The target is a bacterial DUF4160 domain-containing protein: MSYWNYRVIRRYHEESETETFHIHEVYYSDDHNIEAWTASAIAPMGETLPELQEDIEFMAKAFEGPVLVEKSESGKEILVEFEEVIHEEKRQKRRY

Our starting design is a 73-residue minibinder: RPPRRRRRSPNEEIRVKLNAKGVSALLALVPDGPNLSPERRARVTAEVLRRLAERPETNVITMGELMAIVRAQ

Co-folded model of the target and the binder:
């Protein structure tokens, strides 16, 4: 059975050299692999005020998972953990 | 308590992996998707993959396009 949750996706803006963090819907296979996700960030939404509140509570759970980033691979977008990218960048040699 | 089903705009763009599992995950989002017969599911899957393969720069489909394919097959 497929399922989905909210996850945080980090975006890097080269022009301003800044990063922003966004909530997206992420969709999984029965094997718990990420298979699809919303291309744009999701604003909280409900058809009643209590439903909006509940949606925000679900979005807060996005912080329980690792932050994700989009990467190009062979001309296609994939979604990977941000920690993996940071580990490669943080492996710089010390001066000493 | 499971996450509630979200009503999605037809214009909502979804990025998807180019494989049958990716299409299956998308079909779970469509109201009639879980109830497709095996034969109809196979036709929908084939059509979605065919369209995505013709888009070499992006793996994006809208909810509206997905629902239209389901209705037509």
């Amino acid at each position: 059975m497929s399922y989905w949750n909210y996850r945080v996706i980090r975006r890097y803006h080269e022009e301003s050299e800044t990063e922003t963090f966004h909530i997206h819907e992420v969709y999984y296979s029965d094997d718990h692999n990420i298979e699809a996700w919303t291309a744009s960030a999701i604003a909280p939404m409900g058809e009643t005020l209590p439903e909006l509140q509940e949606d925000i509570e679900f979005m807060a759970k996005a912080f329980e998972g690792p932050v994700l980033v989009e990467k190009s691979e062979s001309g296609k977008e994939i979604l990977v953990e941000f920690e993996e990218v940071i580990h490669e960048e943080k492996r710089q040699k010390r001066r000493y | 308590r499971p996450p509630r089903r979200r009503r999605r705009s037809p214009n909502e763009e979804i990025r998807v992996k180019l494989n049958a599992k990716g299409v299956s995950a998308l079909l779970a989002l469509v109201p009639d998707g879980p109830n497709l017969s095996p034969e109809r599911r196979a036709r929908v899957t084939a059509e979605v993959l065919r369209r995505l393969a013709e888009r070499p720069e992006t793996n994006v489909i809208t909810m509206g396009e997905l629902m239209a394919i389901v209705r037509a097959q």

The site combines a strand edge, around target residues E35 to A39, with aromatic side chains and many acids. The binder pairs with that edge through the backbones of its E13, R15 and K17, while its I14 and L29 rest against target Y27. Its arginine-rich tail reaches target E25, E47 and D55, and its L18, R55 and N59 meet target K76.

Every structure and binding effect we discuss is a computed prediction, and nothing has been measured. Each round edits the incumbent, the best design so far.

## Round 1: L26

We begin with L26→E, which is predicted to bind far worse and is dropped. This leucine, in the binder's first helix, only grazes target A36, and the glutamate version yields no reliable pose. Perhaps a charge here disturbs the binder's own packing.

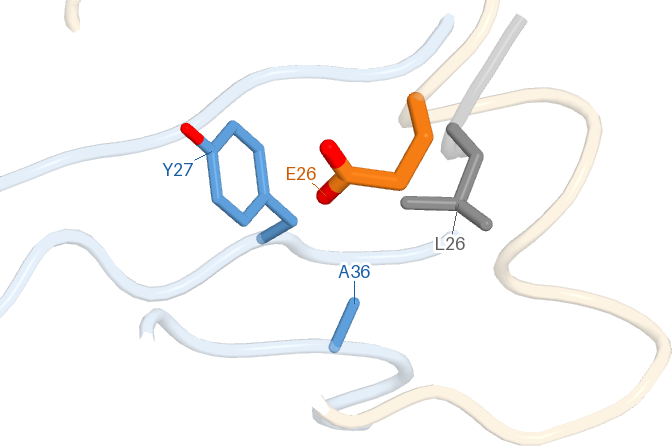
L26→E near target Y27 and A36, with the old side chain gray, the new one orange and target residues blue. Throughout, dashed lines are the polar contacts of just the one model drawn; some don't hold up in repeat predictions, and the text doesn't count them.

## Round 2: G22

G22→D is predicted to bind better and becomes the incumbent. The loop glycine hardly meets target E35, and aspartate puts a like charge beside it, which cannot explain a gain. The benefit may be indirect: binder A25 gains packing against target Y27 and a backbone hydrogen bond to target E35, although binder V16, K17 and K21 lose contacts.

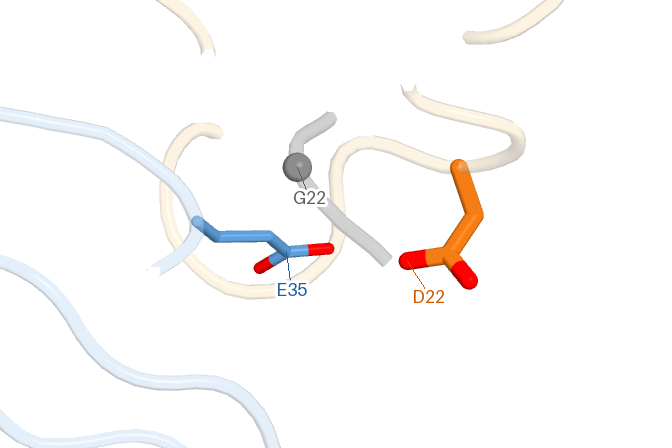
G22→D beside target E35, with the old binder laid onto the new pose.

## Round 3: V16

With V16→I, predicted binding is far worse, so valine stays. Valine sits lightly along the target strand, whereas isoleucine presses against target Y27 and T38 in a shifted pose. Binder I14 loses target Y27, and binder E13 loses its backbone bond to target A39. The extra bulk seems to disturb the strand pairing.

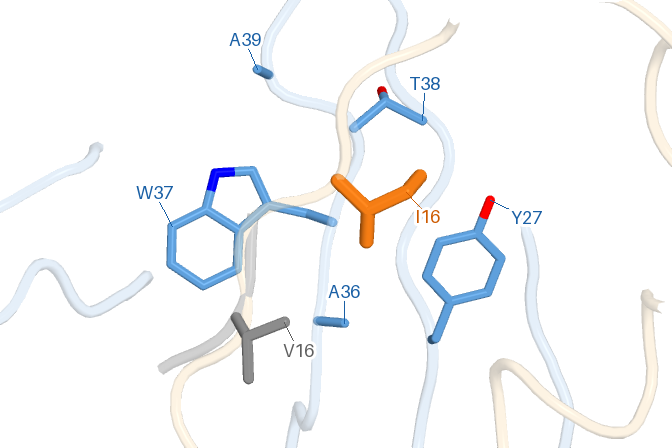
V16→I near target Y27 and A36 to A39, with the old binder laid onto the new pose.

## Round 4: L18, V23 and L26

L18→K/V23→S/L26→F is predicted to bind worse, and we keep the incumbent. Binder L18 lies against target E73, K76 and I78, while lysine retains only K76, a like charge. The other two positions lose their faint contacts with target E35 and A36. We cannot divide the blame.

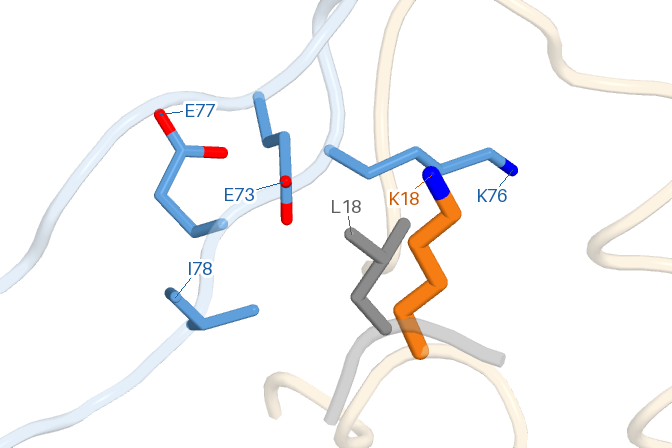
L18→K among target E73, K76, E77 and I78.

## Round 5: R7 and E12

R7→Q/E12→I leaves predicted binding about the same and is not kept. Glutamine gives up the tail's salt bridge to target E47, and binder position 12 only skims target T38 and I42 either way. That bridge appears dispensable.

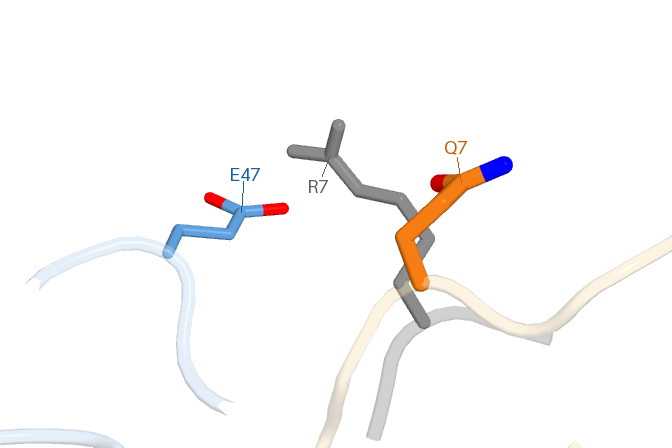
R7→Q beside target E47.

## Round 6: E13 and K17

E13→R/K17→S is predicted to bind better, and both edits carry forward. The backbone bonds to target A39 and E35 survive, and the new arginine also leans on A39. Binder R15 gains a salt bridge to target E77, binder N59 bonds to that residue's backbone, and binder S24 hydrogen-bonds to target E35. Replacing an acid with a base plausibly suits this acidic surface, but neither edit is tested alone.

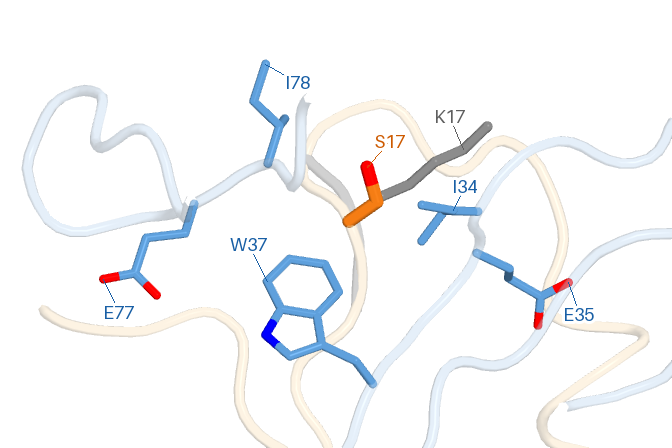
K17→S near target I34, E35, W37, E77 and I78.

## Round 7: R8

R8→I makes little difference to predicted binding, so the incumbent stands. The tail arginine forms a salt bridge with target E25 and a hydrogen bond with target Y27, while isoleucine holds no lasting contact. Exposed polar pairs often barely repay the cost of shedding water, which may apply here.

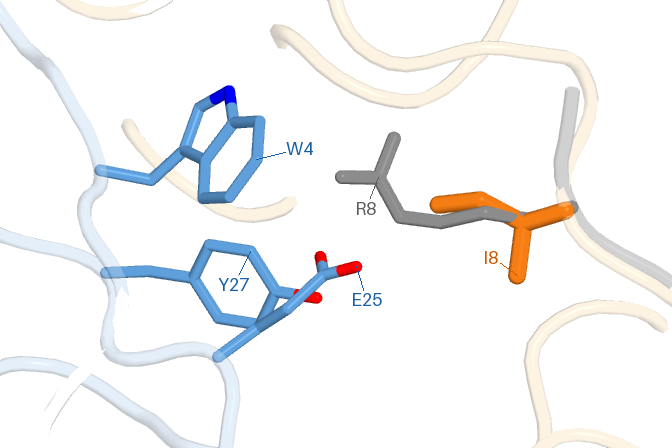
R8→I near target W4, E25 and Y27.

## Round 8: R15 and E57

Next, R15→D/E57→G is predicted to bind far worse and is discarded. On the binder's strand, R15 pairs with the backbone of target W37, lies against its side chain and bridges to target E70 and E77. Aspartate loses all this and meets target M1 in a shifted pose. Repulsion from those acids is a likely cause, though the glycine, which loses a glancing contact with target G75, may contribute.

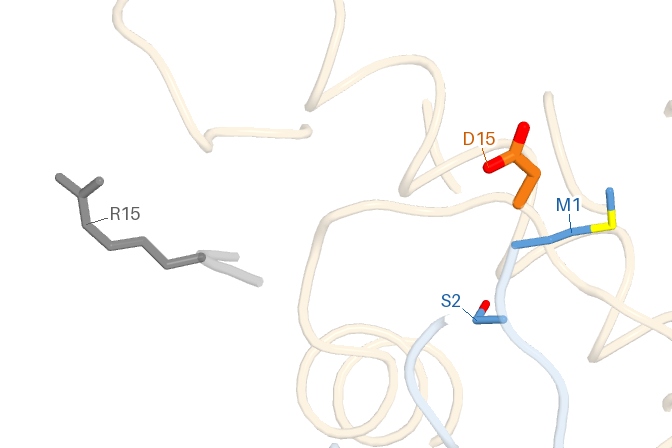
R15→D near target M1 and S2, with the old binder laid onto the new pose.

## Round 9: L18 and L52

For L18→M/L52→A, the prediction is worse binding, and both leucines stay. Methionine adds packing against target I78 but loses the backbone bond to target E77. In the binder's second helix, position 52 loses its backbone bond to target K76, and binder R15 also loses its bridge to E77. Together, the edits seem to loosen this side of the interface.

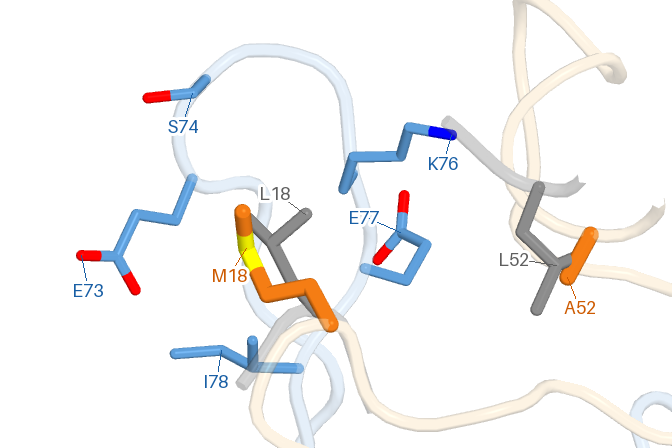
L18→M/L52→A around target E73, S74, K76, E77 and I78.

## Round 10: R13 and S17

R13→P/S17→P is predicted to bind far worse, leaving the incumbent in place. Binder P13 keeps the backbone bond to target A39 but loses the packing there. Binder P17 loses the backbone bond to target E35 and rests on target W37 instead, while binder L26 also lets go of E35. Proline has no amide hydrogen to donate, so damaged strand pairing is a reasonable inference.

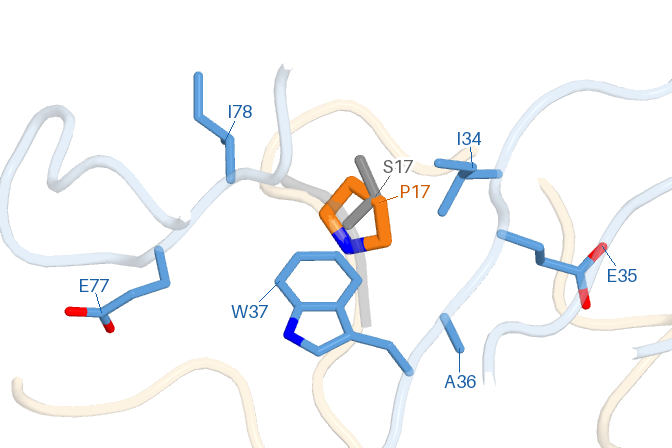
S17→P near target I34 to W37, E77 and I78.

## Round 11: N59

Predicted binding is essentially unchanged by N59→M, which is not adopted. Methionine still lies against target K76, but the hydrogen bond to the backbone of target E77 disappears, as does binder R15's bridge to E77. Packing may be enough at this loop position.

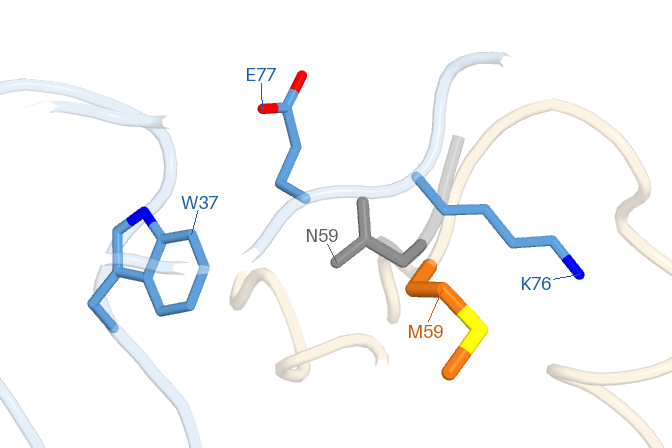
N59→M near target W37, K76 and E77.

## Round 12: R7

R7→K is predicted to bind about as well as the incumbent, which stays. By now the arginine only brushes target E47, and lysine makes no stable contact, so there seems little to lose.

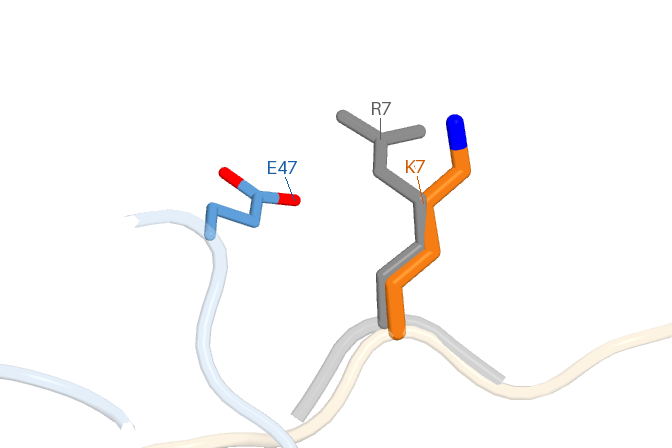
R7→K beside target E47.

## Round 13: R7 and R8

R7→I/R8→F comes out about level in predicted binding and is set aside. Isoleucine trades a faint contact with target E47 for faint ones with target E25 and Y27, while phenylalanine loses the arginine's bonds to that pair. Binder P3 gains packing against target Y6. Neither positive charge looks essential.

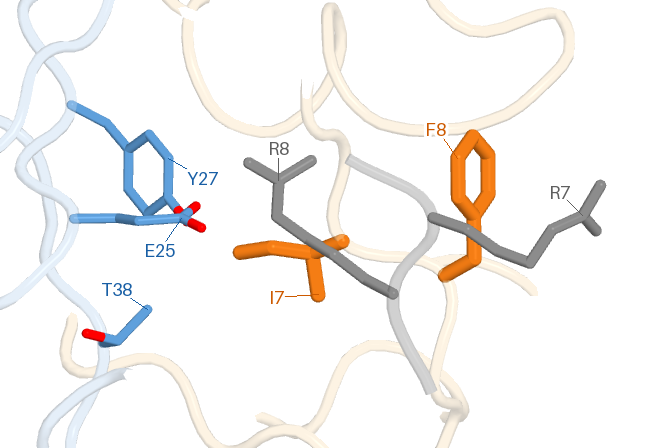
R7→I/R8→F near target E25, Y27 and T38, with the old binder laid onto the new pose.

## Round 14: R8 and T58

With R8→H/T58→Y, the design is predicted to bind far worse, and neither edit is kept. Histidine retains only a hydrogen bond to target E25, and tyrosine, like threonine, scarcely reaches target G75. Binder S24 and L26 lose their bonds to target E35, and binder L18 loses target E73. Since position 8 tolerates other replacements, the bulky tyrosine is the likelier culprit, though it is never tested alone.

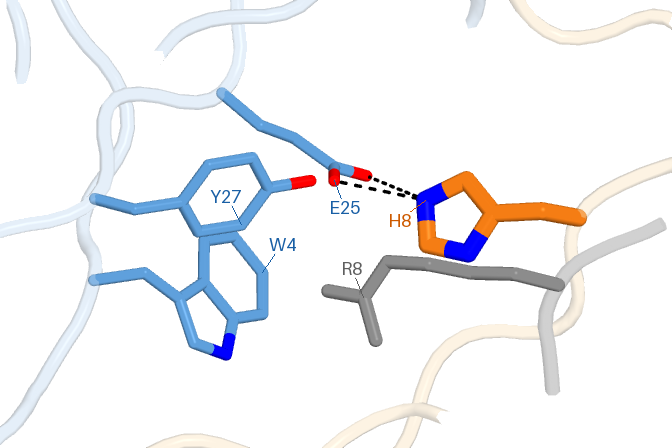
R8→H near target W4, E25 and Y27.

## Round 15: P2, R7 and E57

P2→R/R7→P/E57→D brings no clear change in predicted binding, so the incumbent holds. Binder positions 2 and 57 remain peripheral, near target F58 and G75. The new proline settles against target M45 and binder R4 against target E51, but binder E12 approaches the like charge of target E25. These effects may cancel, or all be small.

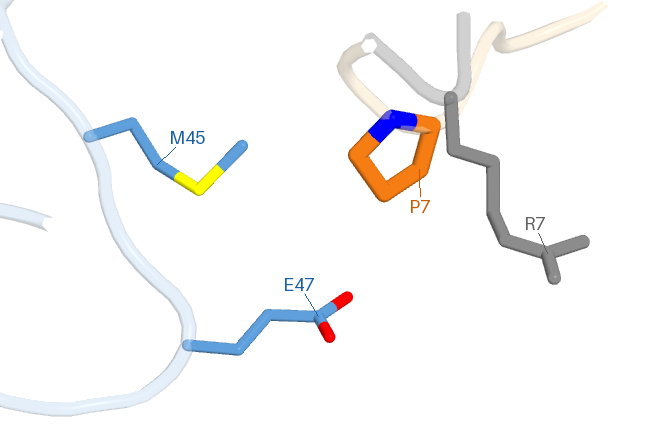
R7→P near target M45 and E47.

## Round 16: P2, L18 and E57

P2→R/L18→A/E57→D is predicted to bind better and becomes the incumbent. Alanine gives up target E73 but keeps the packing against target K76 and the backbone bond to target E77. Binder N19 now reaches target I78, and binder N59 moves its hydrogen bond from E77 to K76. The other two edits stay peripheral and also appear in the neutral round 15, which points to the alanine without proving it.

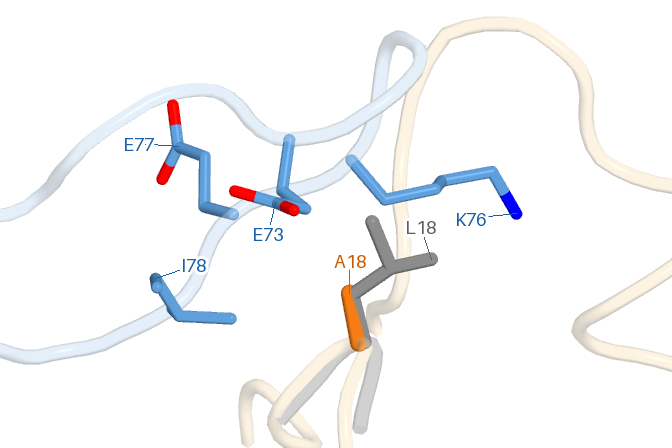
L18→A among target E73, K76, E77 and I78.

## What this target wants

The best design carries P2→R/E13→R/K17→S/L18→A/G22→D/E57→D and is predicted to bind far better than the start: RRPRRRRRSPNERIRVSANAKDVSALLALVPDGPNLSPERRARVTAEVLRRLAERPDTNVITMGELMAIVRAQ

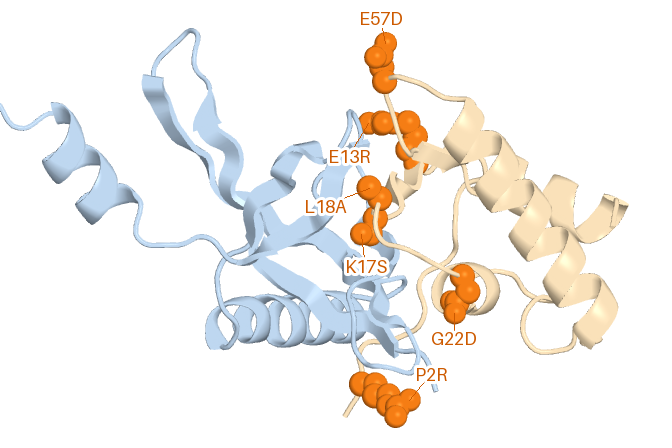
The whole final complex, with the target pale blue, the binder pale orange and side chains that differ from the start as orange spheres.

The predictions favor a binder whose positions 13, 15 and 17 pair backbone to backbone with target A39, W37 and E35. They favor arginine at 15, reaching target E70 and E77, and arginine at 13 together with serine at 17. Nonpolar binder residues I14, A25 and L29 cover target Y27, and aspartate at 22 is preferred to glycine just before the helix that hydrogen-bonds to target E35.

Beside target K76 and E77, backbone bonds from binder positions 18 and 52 appear to matter more than bulk at 18, where alanine suffices. In the binder's tail, P3 sits against target W4, Y6 and F58, and R6 bridges to target E25 and D55, though neither is tested by an edit. Positions 7 and 59 look tolerant, as does 8 for isoleucine or phenylalanine.

The predictions argue against glutamate at binder position 26 and isoleucine at 16. Less certainly, because they come in combinations, they also disfavor an acid at 15, prolines in the pairing segment, alanine at 52 and tyrosine at 58.